# Minibinder design against a Halalkalibacter cupin type-2 domain-containing protein

Target sequence: MRLQEKKLPSLNLARKSGGKYEYIEVFLPPKGAGPPLHYHRKFEETFETVDGELKILLANEEKILPPSESFTVKKEEHHAFLNASDKHPVTFRVKLTPANNFETSMRIIYGLAADGEIDEKKGTLKNPMHTALALDMQDTRLVHVPKFIQKFMLDRLAKKAKRKGIDQQLIKKYVK

Starting binder sequence: MLFLLLSGGLSPAQQKRQIIQIFVDMIVATWEDLLSDESREEFMRFLERAREEDKELYEDARREIEEAKRRRGR

Computed backbone of the complex, before any changes:
């Protein structure tokens, strides 16, 4: 079953490099945005614009990256990214160092979407345990969501899902 | 980077609503099994904030919580 490209951003998943990094290519349409202000604890991200212009929001500044320009967001640094243009698309690459479970999470999310596991009214995955596992694999913390709620999600819900073997079931079905 | 929230063409406001929906869904799913009374109070405050973004989202979540209580005999 093919992924529904219209409902998810276009991704060009990169091969892993023996644990050193993961590398993905992302396309955002005009006015398109990545996630809101967030950070990662286990990896840094190097953004490189291929075509169009990428805007990176930091705690105290904005960066505009035209084609061939790059910028590295370090662990724990709060950031967001979006298309700098409301008229032209942007294509950029993100190198995640060191490699993590990010590509695995994306294969799972795309597979779930293709199998109709999206609640169309809500626009979210039907099973909240799947959502908790994906956020855990992506090592993503949202700045504007209360820390208590996110910690509960990772420490309790995702951990419960792992104890039930749901993460391995998803990997077996969608990744391997 | 978070791809659960990225659908091509979503505005920042639409992404905010989707993030709220994600956490509301988790609160509802865990209400009876995993939450202490203190946690439930914290999550109710989060749900009240969600009302400002989408009243229907809030009312659906409240209904689902009430249904979960009935299934547990509470």

All structures and binding outcomes are predictions from modeled target–binder complexes, not measurements.

## 1. M1L, L4V, Q18E

The starting binder is the first template, the design against which candidates are compared. Its Met1 sits among target Ile24, Val26, Phe81, Val94 and Phe102, Leu4 grazes Leu135, and Gln18 hydrogen-bonds to the Gly123 backbone. Predicted binding is greatly reduced. Neither new N-terminal residue keeps a stable contact, and Glu18 loses the hydrogen bond. Branched leucine may fit less well than flexible methionine.

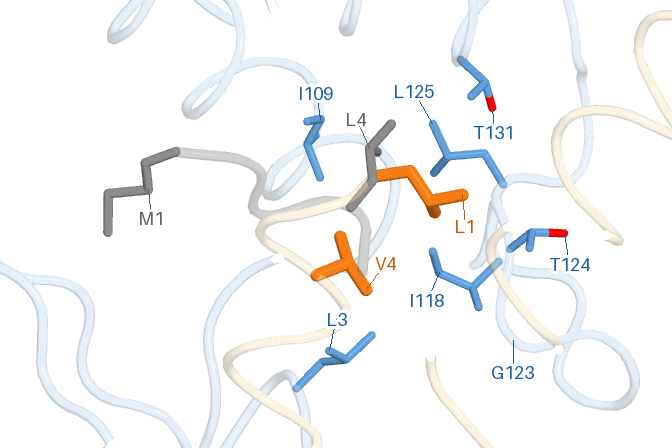
M1L and L4V with the old binder overlaid on the new pose, showing old side chains in gray, new ones in orange and target residues, including Leu3, Ile109 and Ile118, in blue. In every panel, a dashed line is a polar contact in that particular model; some don't hold up in repeat predictions, and the text doesn't count them.

## 2. L4Y, Q18I, D25T

Alongside replacements at Leu4 and Gln18, this candidate changes Asp25, which in helix 1 forms a salt bridge with target Lys122 and a hydrogen bond with Thr124. It is predicted to weaken binding severely. The binder repositions, Tyr4 finds no lasting partner, and Thr25 meets target Pro128. Losing the polar bonds of both helix residues is a plausible cause.

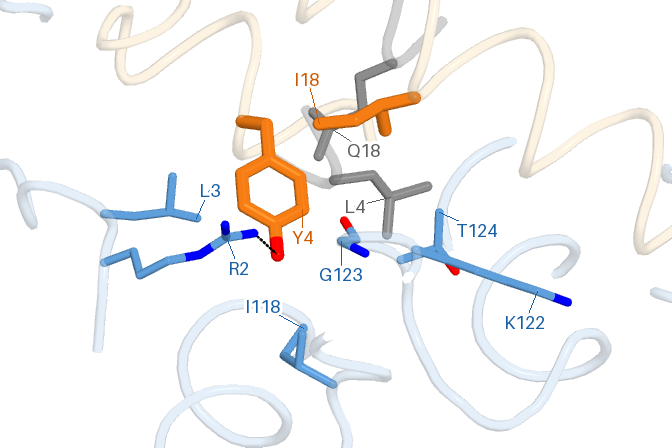
L4Y and Q18I, with the old binder overlaid, near target Leu3, Lys122, Gly123 and Thr124.

## 3. F3L, R17E, D25Q

Binder Phe3 rests against target Phe102 and Met106, while Arg17 lies at the edge of Lys122, the partner of Asp25. Predicted binding is sharply reduced. The candidate cannot be placed reliably, so no contacts are available to explain the result.

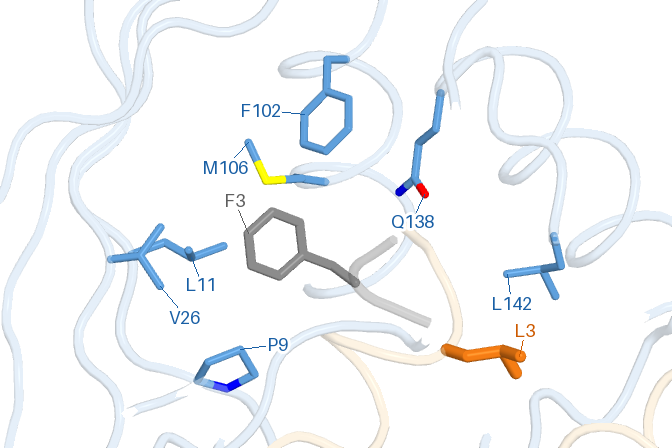
F3L laid onto the template's pose, near target Pro9, Val26, Phe102 and Met106.

## 4. Q21E, I22T, A29F

In helix 1, Gln21 touches target Lys122 and Thr124, Ile22 touches Thr124 and Thr131, and Ala29 meets Pro128. Together the replacements are predicted to diminish binding. Phe29 extends to target Met129 and Leu157, but Glu21 retains only Lys122 and Thr22 hardly reaches its neighbors. The thinner packing may outweigh the ring's gains.

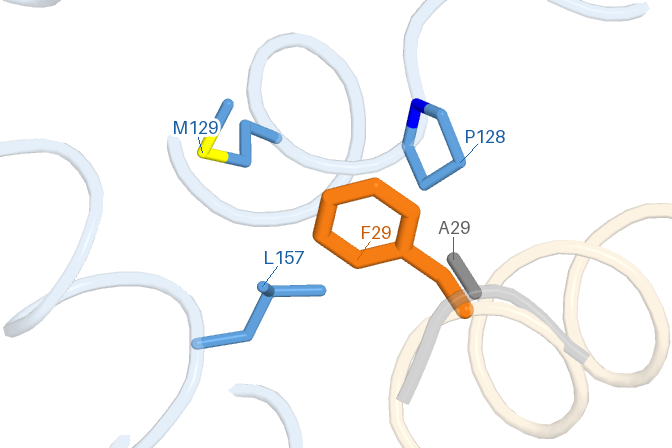
A29F with target Pro128, Met129 and Leu157.

## 5. M1F, D25I, M26V

Besides Met1 and Asp25, this candidate replaces Met26, which spans target Thr131, Ala132, Met153 and Leu157. Predicted binding is much reduced. Phe1 keeps part of the methionine site, Ile25 cannot make polar side-chain bonds, and Val26 reaches only target Met153 and Leu154. Valine is probably too short to bridge those target helices.

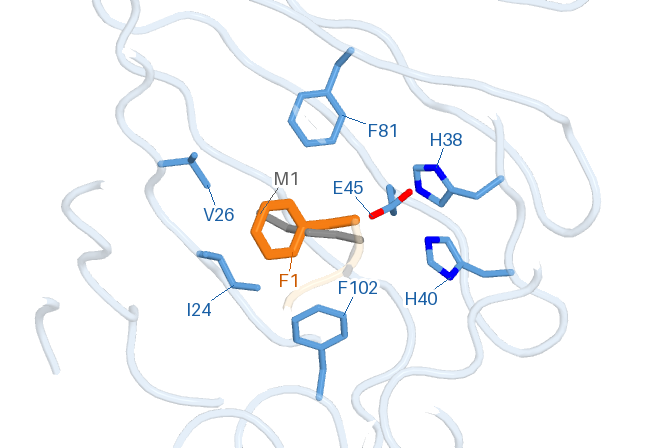
M1F with target Val26, His38, His40, Glu45, Phe81 and Phe102.

## 6. L4A, D25V

Binder Leu4 has only a marginal contact with target Leu135, whereas Asp25 bonds to Lys122 and Thr124. The pair is predicted to weaken binding greatly. Ala4 meets target Gly34, Val25 just brushes Pro128, and the Met1 backbone lets go of His40 and Glu45. Removing the carboxylate is again a likely contributor.

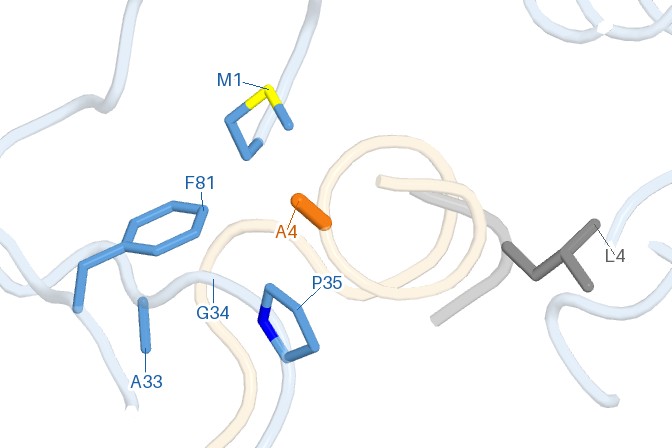
L4A, with the old binder overlaid, near target Ala33, Gly34, Pro35 and Phe81.

## 7. L10F, I19M

Leu10, in the binder's opening loop, skims target Ala33, and Ile19 lies against Pro36 and Leu142. Predicted binding is essentially unchanged, and the template stays. Phe10 reaches target Lys6 and makes a backbone hydrogen bond with Ala33. Met19 keeps isoleucine's partners, suggesting that either hydrophobic chain serves.

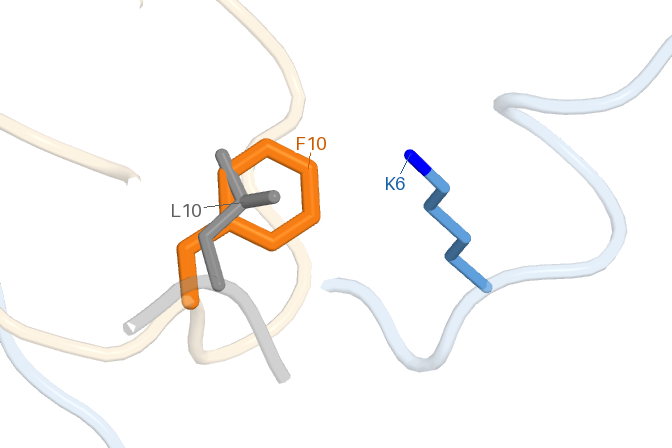
L10F with target Lys6.

## 8. L4M, F23N

The peripheral Leu4 changes together with Phe23, whose ring nestles among target Leu142, Val145, Ile149, Gln150 and Met153. This candidate is predicted to diminish binding drastically. The binder settles differently, with Met4 on target Val26 and Asn23 retaining only Val145 and Ile149. A small polar amide probably fills this greasy pocket poorly.

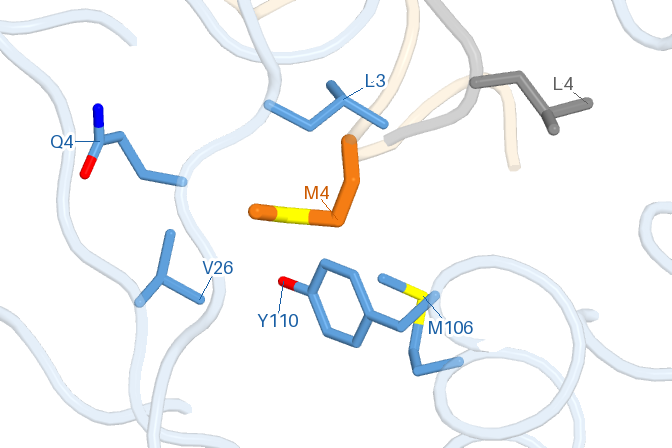
L4M, with the old binder overlaid, near target Leu3, Val26, Met106 and Tyr110.

## 9. S7D, D25Q, M26V

Binder Ser7 lightly touches target Lys7, Asp25 pairs with Lys122, and Met26 reaches from Thr131 to Leu157. Predicted binding is reduced. Asp7 forms a salt bridge with target Lys6, and Gln25 hydrogen-bonds to Thr131 and the backbone of Leu125 and Lys126. These gains apparently fail to offset the lost Lys122 bridge and valine's shorter reach.

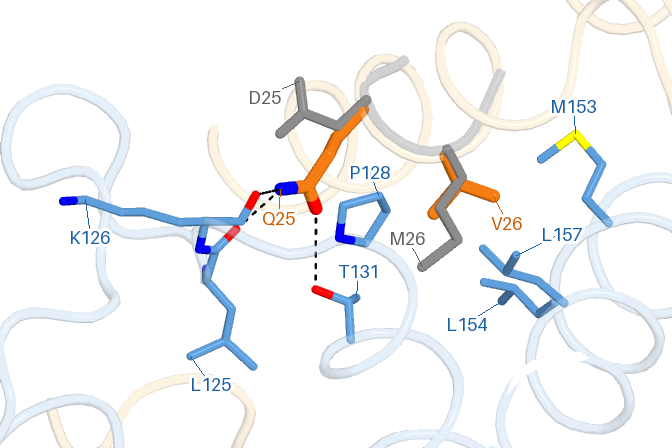
D25Q and M26V with target Leu125, Lys126, Pro128, Thr131, Met153 and Leu154.

## 10. Q21H, I22Y

Binder Gln21 and Ile22 flank target Thr124, also touching Lys122 and Thr131 respectively. The replacements leave predicted binding about the same and are not kept. His21 stays on Lys122, while Tyr22 preserves isoleucine's contacts and hydrogen-bonds to the target's Leu125 backbone. That may balance the loss of Asp25's bond to Thr124.

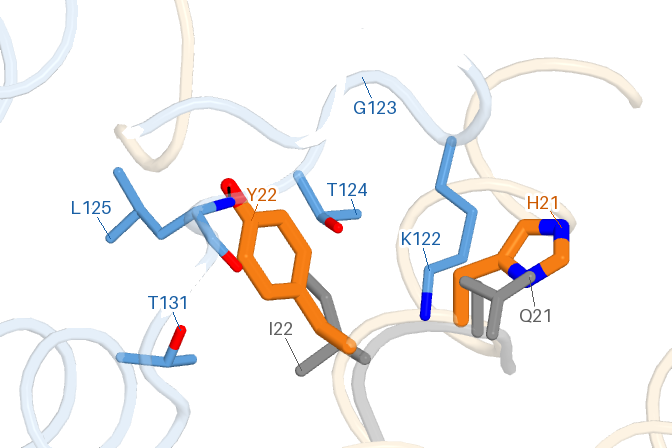
Q21H and I22Y with target Lys122, Thr124, Leu125 and Thr131.

## 11. F3T, L4M, L5S

In the opening loop, Phe3 contacts target Phe102 and Met106, Leu4 grazes Leu135, and Leu5 has no consistent partner. Predicted binding is roughly unchanged, so the template remains. In an altered pose, Thr3 hardly engages, Met4 takes target Val26 and Phe81, and Ser5 meets Met106, Ile109 and Tyr110. The loop seems able to trade contacts, which also points to F23N as the main liability in candidate 8.

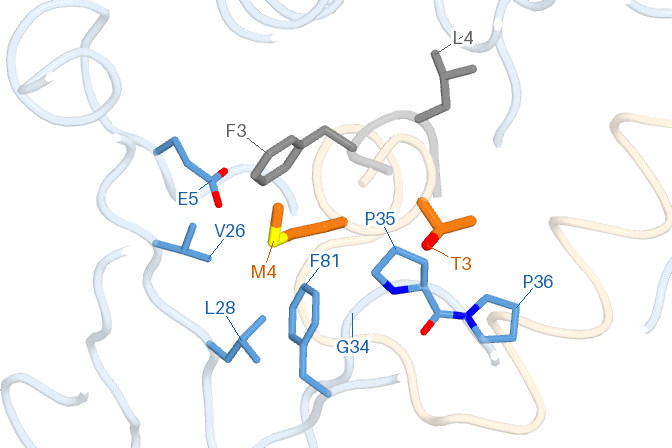
F3T and L4M, with the old binder overlaid, near target Val26, Pro35, Pro36 and Phe81.

## 12. L4E, L35F, E56D

Binder Leu4 sits near target Leu135, Leu35 touches Phe152, and Glu56 in helix 3 forms a salt bridge with Lys121. The combination is predicted to weaken binding. Glu4 only skims target Pro35, and neither Phe35 nor Asp56 holds a contact. Charge in the hydrophobic loop or the lost Phe152 packing could be responsible.

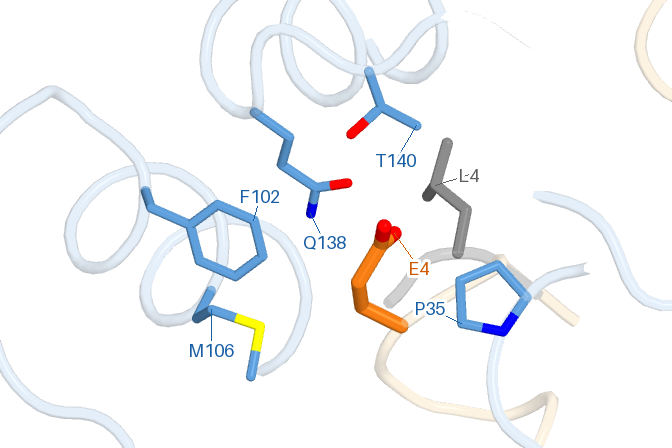
L4E, with the old binder overlaid, near target Pro35, Phe102 and Met106.

## 13. Q15R, A29Y

Early in helix 1, Gln15 hydrogen-bonds to the backbone of target Ala33 and Gly34; further along, Ala29 touches only Pro128. This candidate is predicted to boost binding and becomes the template. Arg15 keeps the Ala33 bond and lies along both residues, while Tyr29 covers target Pro128, Met129 and Leu157. The added hydrophobic coverage may help, although Phe29 had the same partners in candidate 4, and neither replacement is tested alone.

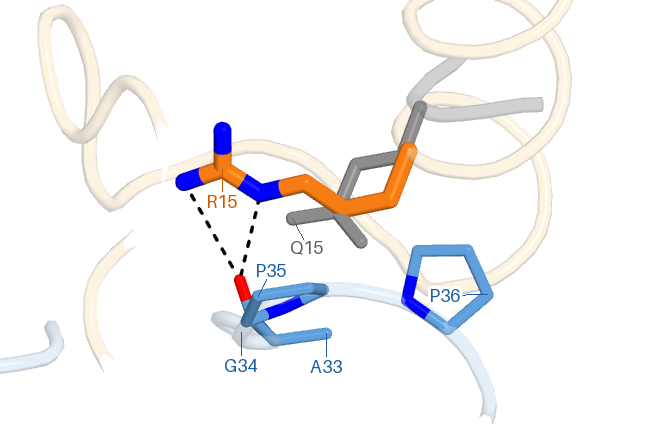
Q15R with target Ala33, Gly34, Pro35 and Pro36.

## 14. L6Y, I22M, E56D

In the new template, Leu6 contacts target Ile109 and Ile118, Ile22 contacts Thr124 and Thr131, and Glu56 pairs with Lys121. Predicted binding is improved, and all three replacements enter the template. Tyr6 moves to target Leu3 and Tyr110, Met22 keeps Thr131, and Phe23 gains Leu135. Better nonpolar packing is a possible explanation. Asp56 again makes no lasting contact, so its salt bridge appears dispensable.

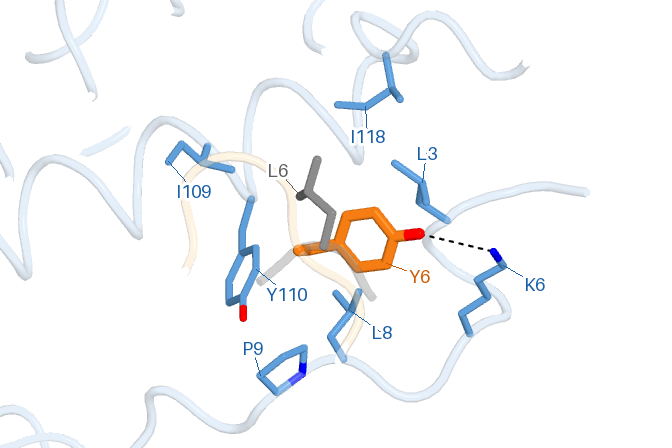
L6Y with target Leu3, Ile109, Tyr110 and Ile118.

## 15. K16R, F23Y, W31Y

Binder Lys16 brushes target Pro36, Trp31 has no stable partner, and Phe23 is now enclosed by Leu135, Leu142, Val145, Ile149 and Gln150. Predicted binding is greatly reduced. Arg16 and Tyr31 stay off the target. Tyr23 hydrogen-bonds to Gln150 but loses both leucines, suggesting that its hydroxyl displaces the ring.

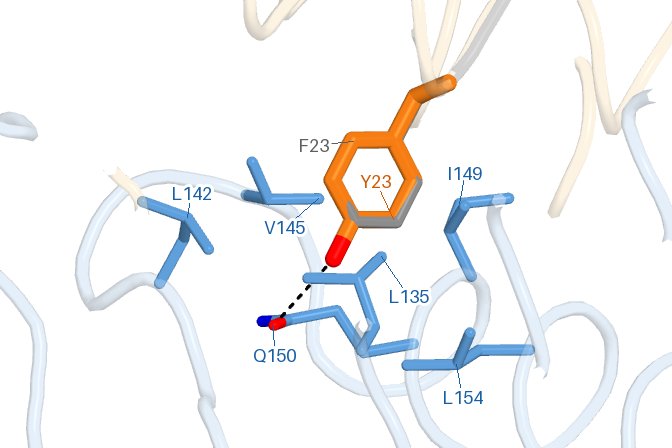
F23Y with target Leu135, Leu142, Val145, Ile149 and Gln150.

## 16. P12Y, Y29W, L34F

Along helix 1, Pro12 touches target Ala33, Tyr29 covers Pro128, Met129 and Leu157, and Leu34 meets Arg156 and Leu157. The larger rings are predicted to diminish binding. Tyr12 adds target Pro36, Leu37, Leu57 and Ala80, Trp29 keeps the same partners, and Phe34 switches to Phe152 and Met153. The contacts give no clear cause, though binder Phe23 loses target Ile149.

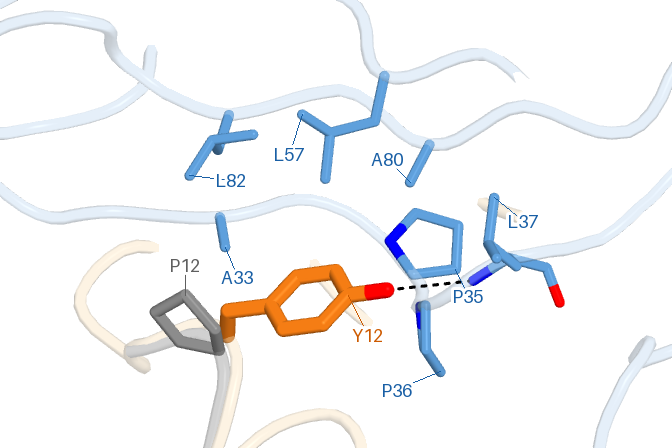
P12Y with target Ala33, Pro36, Leu37, Leu57 and Ala80.

## 17. F23Y, T30Y

Binder Phe23 occupies its hydrophobic pocket, and Thr30 lies against target Phe152 and Leu157. This candidate is predicted to weaken binding substantially. Tyr23 again bonds to target Gln150, this time losing Leu135 and Ile149. Tyr30 contacts target Met153 as binder Met26 loses it, which hints at crowding. Both F23Y candidates fare similarly, making the hydroxyl a likely culprit.

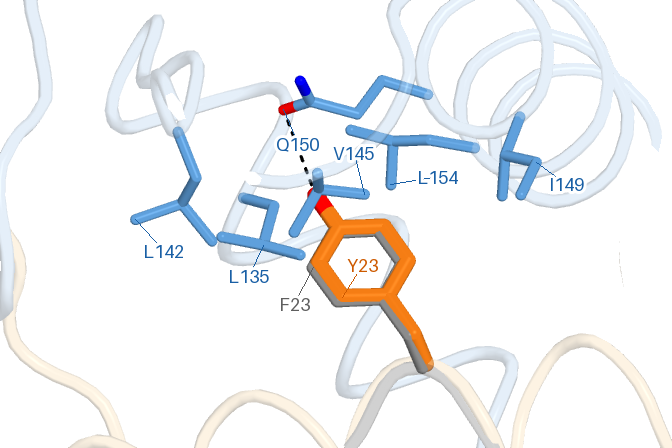
F23Y with target Leu135, Leu142, Val145, Ile149 and Gln150.

## 18. L2A, E64K

Binder Leu2 rests on target Phe81 and Phe102, and Glu64 in helix 3 forms a salt bridge with Lys122. Predicted binding is reduced. Ala2 has only faint contact with target Phe102 and Gln138, Lys64 puts a positive charge beside Lys122, and Asp25 loses its Thr124 bond. Lost packing and charge repulsion may both contribute.

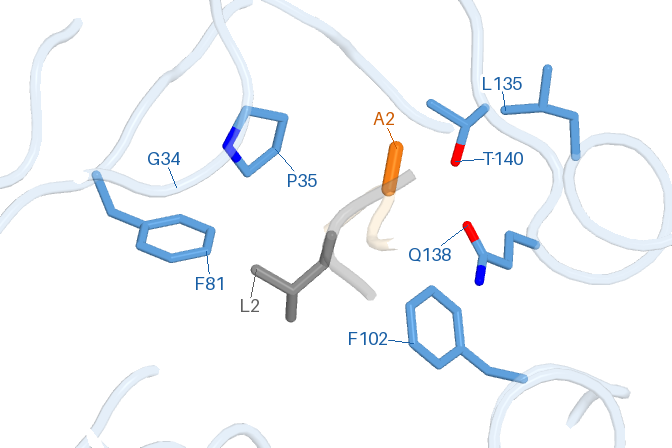
L2A with target Phe81, Phe102, Leu135 and Gln138.

## The final design and what the target favors

Candidate 14 is the best overall, carrying L6Y, Q15R, I22M, A29Y and E56D. Its predicted binding is greatly improved over the start, with a confidently modeled interface.

Final binder sequence: MLFLLYSGGLSPAQRKRQIIQMFVDMIVYTWEDLLSDESREEFMRFLERAREEDKDLYEDARREIEEAKRRRGR

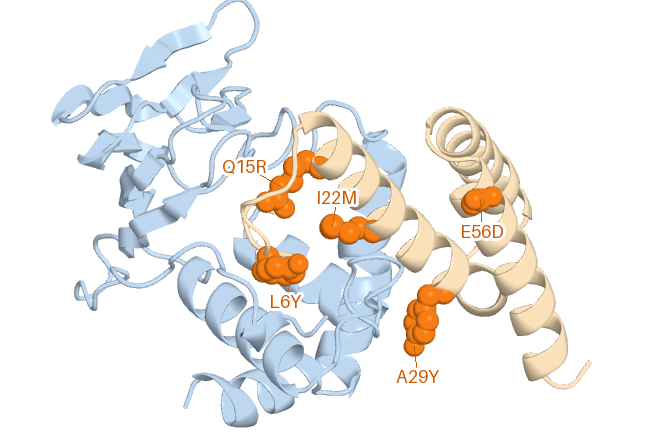
The final complex, with the target in pale blue, the binder in pale orange and side chains that differ from the start as orange spheres.

The predictions favor a hydrophobic face on binder helix 1: phenylalanine at 23 in the pocket around target Leu142, Val145 and Ile149, a long chain such as Met26 between Thr131 and Leu157, and sizable side chains at 19 and 22. Tyr29 over target Pro128 and Met129 and Arg15 beside Ala33 are favored as a pair. Binder Phe43 and Phe46, never varied, extend the nonpolar surface around target Ile149.

Near target Lys122, the models favor acidic residues at binder positions 25 and 64. Every candidate replacing Asp25 has reduced predicted binding, though each carries other changes. The opening loop can rearrange, and in the final model it places Leu2 and Tyr6 against target aromatic rings.

The predictions argue against polar groups at position 23, shortened side chains at 2, 22 or 26, and positive charge at 64. Extra bulk or new hydrogen bonds are not enough when they cost established packing.